# Nanobody design against a Thermoprotei DUF123 domain-containing protein

Target sequence: MLSLCEIVARLEDALMGVKGSYLLFICCSGDVSVRTKRRSFFVDKGLYVYVGSGWGTGGVLARLRRHACISGRPFWHIDFLLRSGCTPVGFSVLPSAREREVAAALSGMHSYVTGFGCSDDPGSPSHLFAVKNIFGVYSSLAERGLTPGLTIMLGECL

Starting nanobody, numbered sequentially along the chain: QVQLVESGGGSVQAGGSLRLSCVASGDTFSKYNFGWFRQAPGKEREGVAALLPSYDITYYADSVKGRFTVSLDNAKNTVYLQMNSLKPEDTALYYCAAQNEERGLYIFIPIGYYWGQGTQVTVSA

In silico complex, binder last:
């Protein structure tokens, strides 16, 4: 069975050079307390979607590889979450999308973990949203004219 | 547009095997990625196996890993699901699904798929 890490590796050619935003789908099989360098977050059991930026060097591929493989030293809030008992279970790529627009599309339709991952996006209450299922996520995106590209969802959450 | 016809379902005792077939027609077979989904009574449709030929990816739900194998035959425009060591929990209506990889790639997400009519698999204890 392929891990999400191995799947990202096999999708390298399709992901290489892509800039924009991504969604990371995360399954928390129990309640977790996420301690970062400056803050603590409480994350209830459930399915989550994290909005991330792939506009930097390495693009979406570098970020997805980091998350899927849980690699490197933890730095972003998401890095600590993925080490606290929540598991990445899929992703969607949004080429050329800005993360604040993606976060805005999800705000107001979904519960969120206040202050998570959005220090560079002060207009957003969060970049980590609690979702019932992925259809609600895509419905919210479609209402804002945002169309996900390459999407991988592995296994079942909950 | 692609059309899918499943066959090979039936009744079998626990521990038995079945092979499902899905014949694709009406479009170029090589444009598509394929998946098998199933729906048990009172449950939501769930992904079982996926085949993304362009990326050399086969992927399986944890509940069937090591027991089921997805494959294809390009000459026959056919996708197969070999199901071994069947359990009563595998009882469901099984669907073949196809998605045009140029329009996006979705694994186990029922977006952008063309669907067959389904074939019933029943596994008795």
């Amino acid at each position: 069975m392929l891990s999400l890490c191995e799947i990202v590796a096999r999708l390298e050619d399709a992901l290489m050079g892509v800039k924009g935003s991504y969604l990371l789908f995360i399954c928390c099989s129990g309640d977790v307390s996420v301690r970062t360098k400056r803050r603590s977050f409480f994350v209830d059991k459930g399915l989550y979607v994290y909005v991330g930026s792939g506009w930097g060097t390495g693009g979406v591929l570098a970020r997805l590889r980091r998350h899927a493989c849980i690699s490197g030293r933890p730095f972003w809030h998401i890095d600590f979450l993925l080490r606290s008992g929540c598991t990445p279970v899929g992703f969607s790529v949004l080429p050329s999308a800005r993360e604040r627009e993606v976060a805005a599309a999800l705000s107001g339709m979904h519960s969120y973990v206040t202050g998570f991952g959005c220090s560079d996006d002060p207009g957003s209450p969060s970049h980590l949203f609690a979702v019932k299922n992925i259809f609600g996520v895509y419905s919210s995106l479609a209402e804002r004219g945002l169309t996900p590209g390459l999407t991988i969802m592995l296994g079942e959450c909950l | 547009q692609v059309q899918l016809v499943e066959s090979g379902g039936g009744s079998v005792q626990a521990g038995g095997s079945l092979r499902l077939s899905c014949v694709a027609s009406g479009d170029t077979f090589s444009k598509y990625n394929f998946g098998w989904f199933r729906q048990a009574p009172g449950k939501e449709r769930e992904g079982v196996a996926a085949l993304l030929p362009s990326y050399d990816i086969t992927y399986y739900a944890d509940s069937v890993k090591g027991r089921f194998t997805v494959s294809l035959d390009n000459a026959k425009n056919t996708v197969y699901l070999q199901m071994n060591s069947l359990k009563p929990e595998d009882t469901a209506l099984y669907y073949c699904a196809a998605q045009n990889e140029e329009r996006g790639l979705y694994i186990f997400i029922p977006i952008g798929y063309y669907w067959g009519q389904g074939t019933q698999v029943t596994v008795s204890a």

All structures and binding outcomes here are model predictions, so experiments could show something different.

## Trial 1: I57Y and T58I

These edits change neighbouring residues in the binder's CDR2. The starting design has no reliable pose, so neither old residue has contacts to report.

If the binder is given I57Y and T58I, it is predicted to bind the target worse. The variant has no reliable pose either, so contacts cannot explain the decline. The starting design remains the running best.

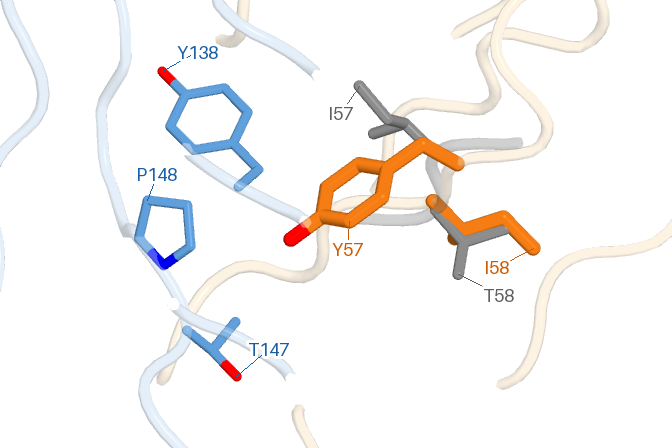
I57Y and T58I near target Y138, T147 and P148, with the designs superposed, old side chains in gray, new ones in orange and target residues in blue. Dashes in these pictures mark polar contacts in a single prediction; a bond that most other predictions lack is treated as absent in the text.

## Trial 2: L105I and I109V

In CDR3, L105I moves a side-chain branch closer to the backbone, and I109V removes one carbon. Neither old residue has dependable contacts.

The pair is predicted to be a large improvement on the running best, and both edits are carried forward. A defined pose appears: I105 packs against target L150 and forms a backbone-to-backbone hydrogen bond with target T151, while V109 rests on target I134 and T151. Beta-branched residues favor an extended backbone, which may help CDR3 pair with the target strand containing T151. Neither edit can be credited alone.

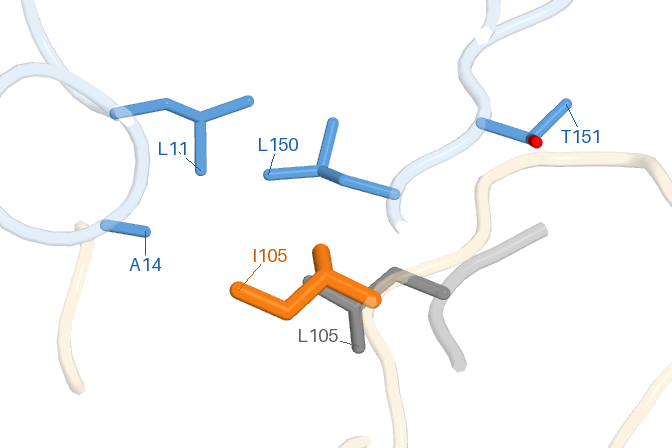
L105I with target L11, A14, L150 and T151.

## Trial 3: F108M

This edit replaces a rigid CDR3 ring with a flexible side chain. F108 only grazes target M153.

Should F108M be made, recognition of the target is expected to improve, and the edit joins the running best. M108 also just brushes target M153, and binder Y59 loses its contact with target L2. The contacts do not explain the gain.

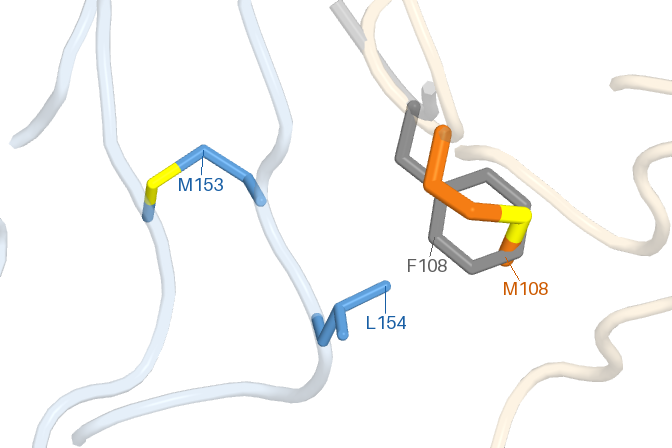
F108M with target M153 and L154.

## Trial 4: I111T

This edit puts a smaller, more polar residue in CDR3, where I111 packs against Y138 on a target helix.

Given I111T, the model would expect diminished binding, so I111 stays. Threonine hardly reaches target Y138. Binder E44 gains a contact with target F135, and binder V109 one with target I134, but these apparently do not make up for the lost hydrophobic packing on the ring.

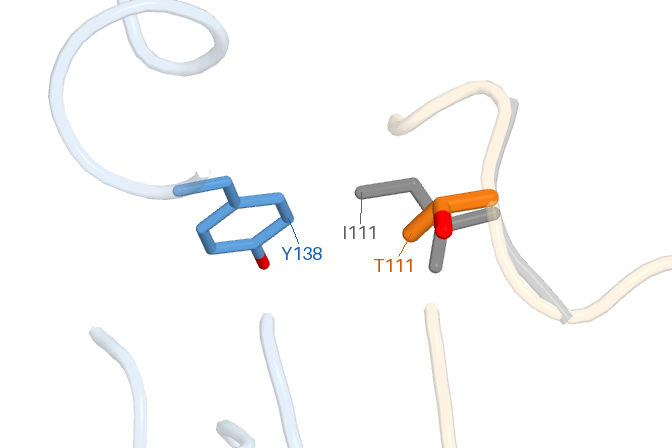
I111T with target Y138.

## Trial 5: Y106N and V109E

Both edits make CDR3 more polar. Y106 hydrogen-bonds to the backbone of target P148 and lies against target G149 and T151. In the running best, V109 sits on target T151 and M153.

With these edits, the binder is predicted to bind much worse, and both are dropped. No reliable pose remains. Asparagine lacks tyrosine's reach and flat surface, and glutamate brings a charge to a largely nonpolar patch. Either could be responsible.

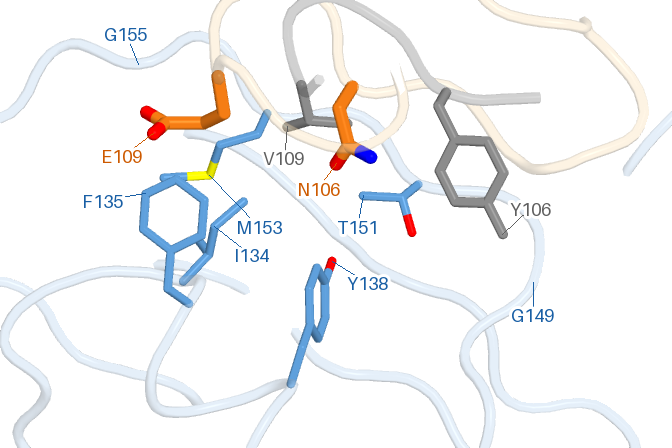
Y106N and V109E with target I134, F135, Y138, G149, T151, M153 and G155.

## Trial 6: Y55G and M108I

Y55G removes a CDR2 side chain that packs on L11 and A14 of a target helix. M108I adds branching at a CDR3 position that only skims target M153.

The prediction is a large regression from the running best, and neither edit is kept. The model can no longer place the binder with confidence. Glycine may leave the helix uncovered and loosen CDR2, though isoleucine at 108 could also contribute.

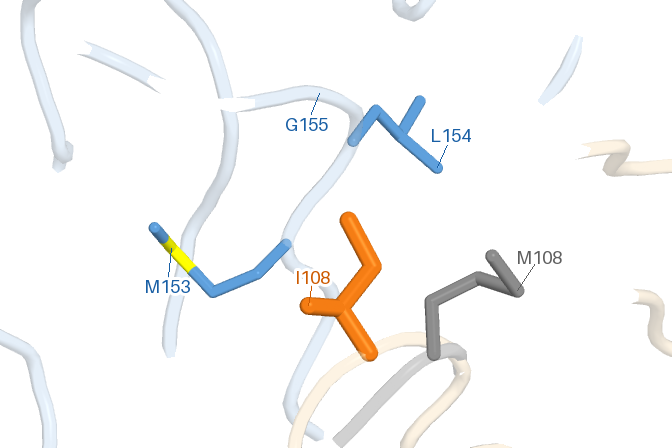
M108I near target M153, L154 and G155, with the designs superposed.

## Trial 7: I105V and I107V

Each edit trims one carbon from CDR3. I105 packs on target L150 and shares a backbone hydrogen bond with target T151. I107 packs on target I152 and pairs with the backbone of target T151 and M153.

Should both be made, predicted recognition deteriorates sharply, so the isoleucines stay. The valines keep all of these contacts, while binder Y60 gains target M1 and binder V109 gains target I134. The contacts therefore do not account for the loss. One or both shorter side chains may fill the space beside the strand less completely.

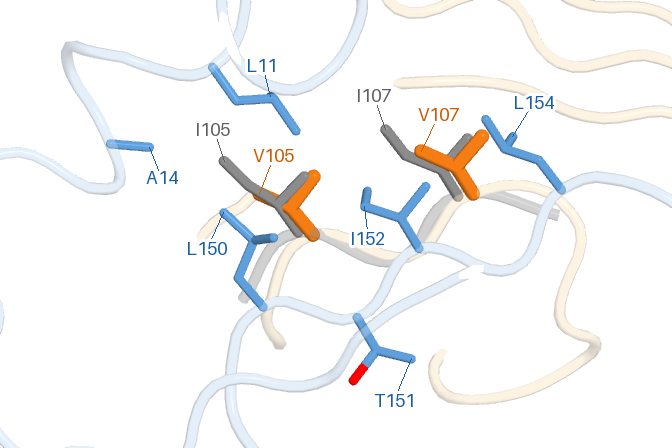
I105V and I107V with target L11, A14, L150, T151, I152 and L154.

## Trial 8: Y59M

This edit exchanges a CDR2 aromatic residue for a flexible one. Y59 packs against target M1, I7 and L154.

Given Y59M, the model would expect weaker binding, and the edit is discarded. M59 keeps target I7 and L154 and reaches I152, but lets go of M1. Binder V109 picks up target I134. Tyrosine may be better shaped to span this patch, which includes the target's N-terminus.

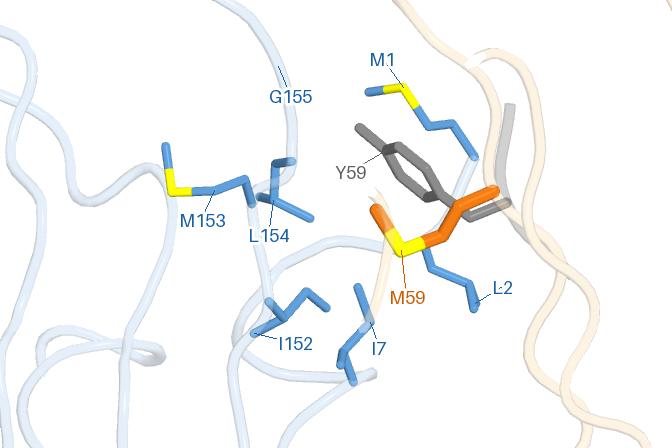
Y59M with target M1, L2, I7, I152, M153, L154 and G155.

## Trial 9: I111V

This edit shortens the CDR3 residue that rests on target Y138 while keeping it nonpolar.

If the binder is given I111V, it is predicted to bind worse, so I111 is retained. Valine makes no lasting contact with the target. Since threonine also falls short, the position seems to need isoleucine's length as well as a hydrophobic surface.

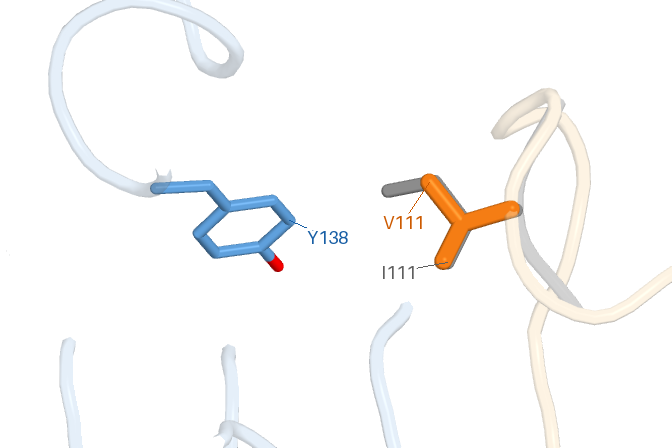
I111V with target Y138.

## Trial 10: Y59F

This edit removes only the hydroxyl from the CDR2 tyrosine that touches target M1, I7 and L154.

Y59F is predicted to be a large step back from the running best and is not kept. F59 holds target I7 and L154 but loses M1, and binder V109 gains target I134. Both replacements at 59 lack the hydroxyl and lose M1, which suggests that tyrosine's tip matters. Methionine's added contact with target I152 might explain its milder decline.

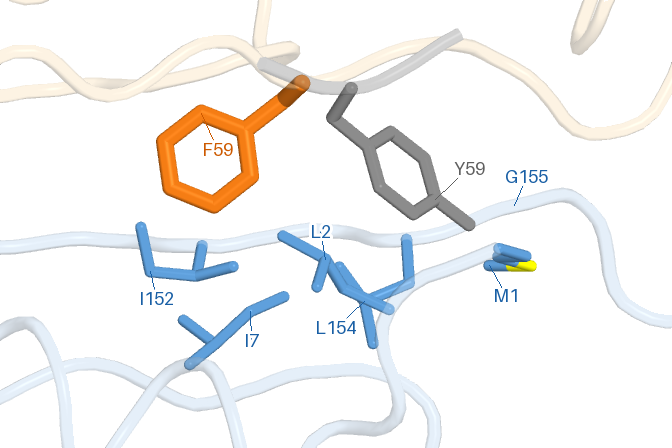
Y59F with target M1, L2, I7, I152, L154 and G155.

## Trial 11: V109G

This edit removes the CDR3 side chain that sits on target T151 and M153.

Should V109G be made, recognition is expected to deteriorate greatly, so V109 stays. The variant has no dependable pose. Glycine offers no side-chain packing and makes the loop more flexible. Together with the variant carrying V109E, this suggests a need for a compact nonpolar side chain here.

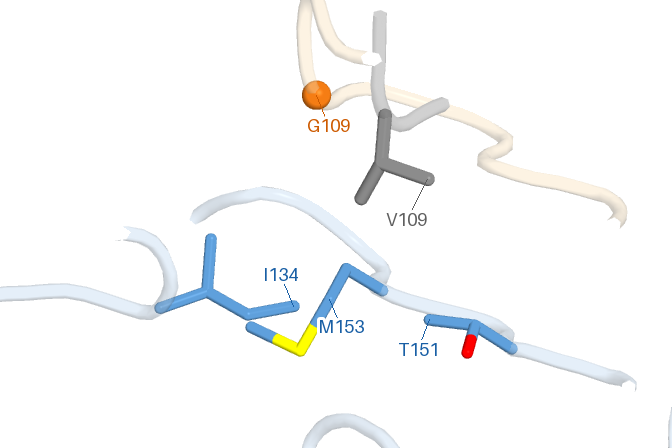
V109G with target I134, T151 and M153.

## Trial 12: Y55Q and D56W

Both edits lie in CDR2. Y55 covers target L11 and A14. D56 forms a salt bridge with target R10 and also hydrogen-bonds to it through its own backbone.

Given this pair, the model would expect greatly diminished binding, and both edits are dropped. Q55 touches only target L11, and W56 keeps the backbone bond but cannot form the salt bridge. Binder Y59 loses target I7, while binder I105 and V109 gain target L11 and I134, respectively. Reduced packing, the lost charge or tryptophan's bulk could each play a part.

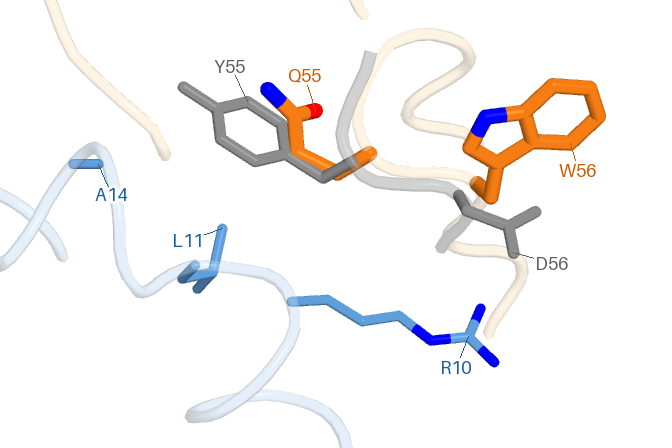
Y55Q and D56W with target R10, L11 and A14.

## Trial 13: I57M and I111G

I57M changes a CDR2 residue that packs on target L2, R10 and L11. I111G removes the CDR3 side chain that meets target Y138.

With both edits, the binder is expected to bind much worse, and neither is carried forward. M57 keeps the old contacts and adds target I7, but binder D56 loses its salt bridge with target R10. G111 has no stable contact. Losing target Y138 probably contributes, as in the other edits at 111, while the effect of I57M alone is unknown.

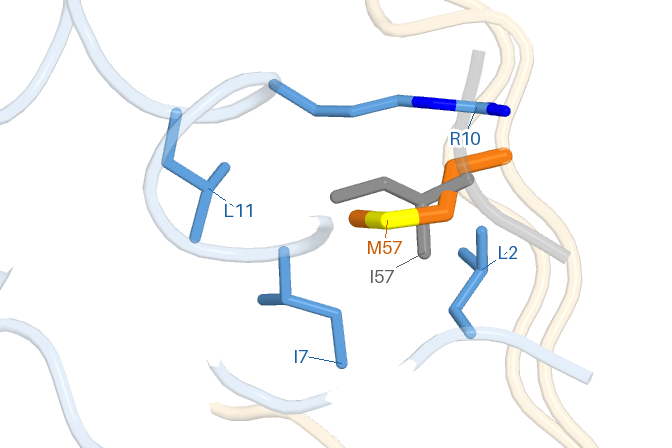
I57M with target L2, I7, R10 and L11.

## Trial 14: I57W

This edit puts a large ring system in CDR2, where I57 nestles against target L2, R10 and L11.

The predicted result is a large regression from the running best, so I57 stays. The model finds no trustworthy pose. Tryptophan may be too bulky for the space beside the helix, a reading consistent with the earlier variant carrying I57Y.

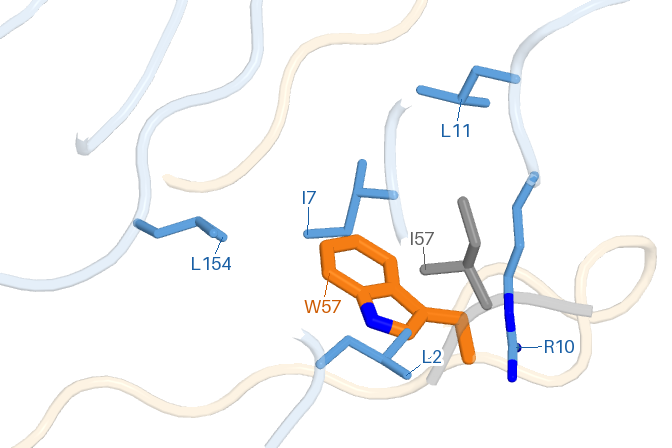
I57W with target L2, I7, R10, L11 and L154.

## Trial 15: I107K

This edit introduces a positive charge in CDR3. I107 packs on target I152 and makes backbone hydrogen bonds with target T151 and M153.

Should I107K be made, predicted recognition falls steeply, and the edit is discarded. The binder no longer has a well-defined pose. Lysine could in principle make the same backbone bonds, so the likelier problem is a long, charged side chain on a hydrophobic surface.

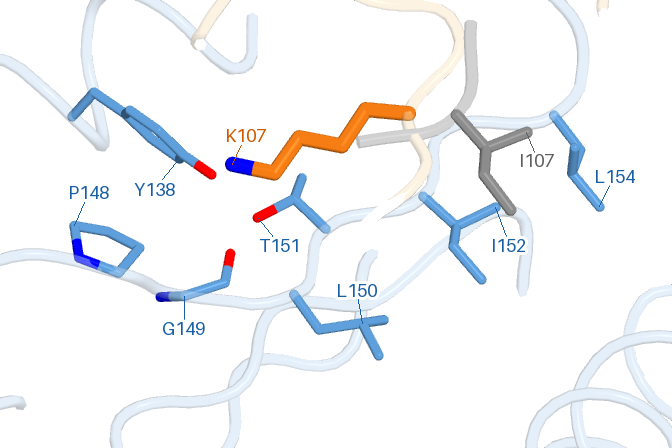
I107K near target Y138, P148, G149, L150, T151, I152 and L154, with the designs superposed.

## Trial 16: Y106P

This edit places proline in CDR3, where Y106 hydrogen-bonds to the backbone of target P148 and packs on target G149 and T151.

Given Y106P, the model would expect much weaker binding, so Y106 stays. The pose becomes uncertain. Like asparagine, proline lacks the long aromatic side chain, and it may also distort the backbone between the strand-pairing binder residues 105 and 107.

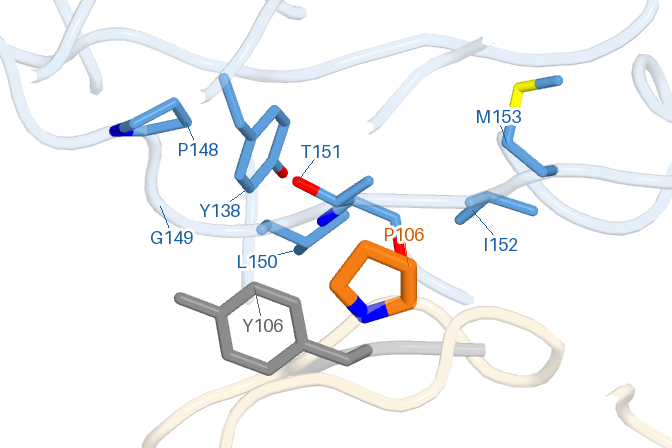
Y106P near target Y138, P148, G149, L150, T151, I152 and M153, with the designs superposed.

## Trial 17: Y55R

This edit puts a long, positively charged side chain in CDR2, where Y55 packs on target L11 and A14.

If the binder is given Y55R, it is predicted to bind better, and the edit joins the running best. R55 still packs on target L11, and it adds a salt bridge with target D13 and a hydrogen bond to the backbone of target R10. Binder Y59 gains a hydrogen bond to the backbone of target L154, binder I105 reaches target L11, and binder E44 touches target F135. The salt bridge between binder D56 and target R10 is lost.

Arginine probably suits this spot because its stem covers nonpolar surface while its tip pairs with an acid, a combination that glycine and glutamine cannot offer.

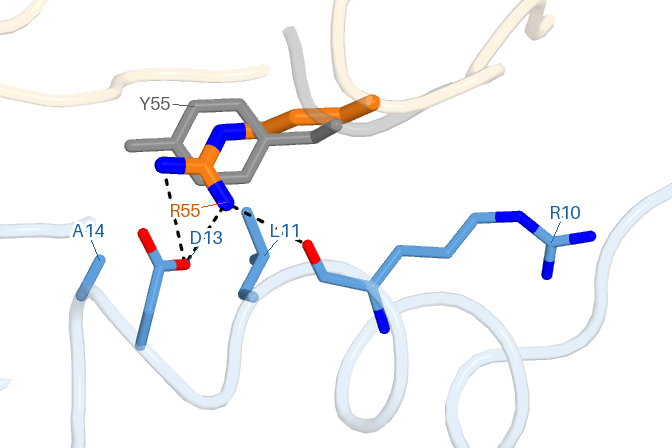
Y55R with target R10, L11, D13 and A14.

## The resulting design

The overall best carries Y55R, L105I, F108M and I109V. It is predicted to bind far better than the starting design, with a confidently modelled interface.

Final sequence: QVQLVESGGGSVQAGGSLRLSCVASGDTFSKYNFGWFRQAPGKEREGVAALLPSRDITYYADSVKGRFTVSLDNAKNTVYLQMNSLKPEDTALYYCAAQNEERGIYIMVPIGYYWGQGTQVTVSA

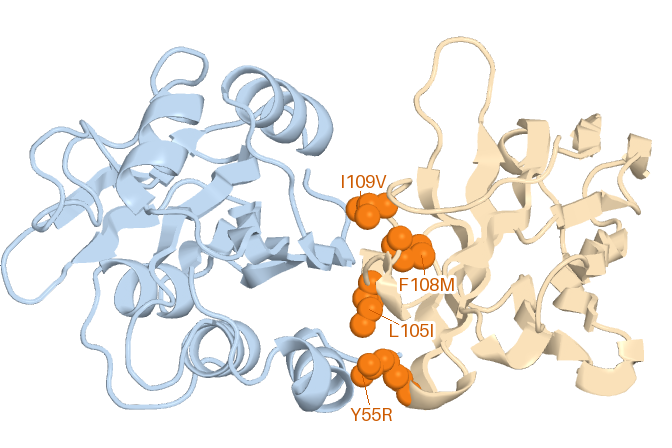
The whole final complex, with the target in pale blue, the binder in pale orange and side chains that differ from the start as orange spheres.

## What the target wants from a binder

The predictions favor a CDR3 that pairs its backbone with the target strand at T151 and M153. Isoleucines at binder positions 105 and 107 pack on target L150 and I152, with tyrosine at 106 reaching target P148 and valine at 109 covering target T151 and M153. Binder P110 and I111 meet F135 and Y138 on a target helix, and 111 appears to need isoleucine's reach. Methionine is favored over phenylalanine at binder position 108, for reasons the contacts do not show.

In CDR2, the predictions favor arginine at 55 beside target L11 and D13, isoleucine at 57 against target L2 and R10, and tyrosine with its hydroxyl at 59 across target M1, I7 and L154. Binder D56 keeps a backbone hydrogen bond to target R10, though its salt bridge seems dispensable. Binder framework residues add contacts, E44 with target F135, and Y60 and K65 with target M1.

The predictions disfavor charge on the hydrophobic strand surface, proline at binder position 106, glycine at packing positions and bulky rings at 57. They also disfavor trimming the tested CDR3 isoleucines to valine at 111, or at 105 and 107 together, even where the same target residues stay in contact.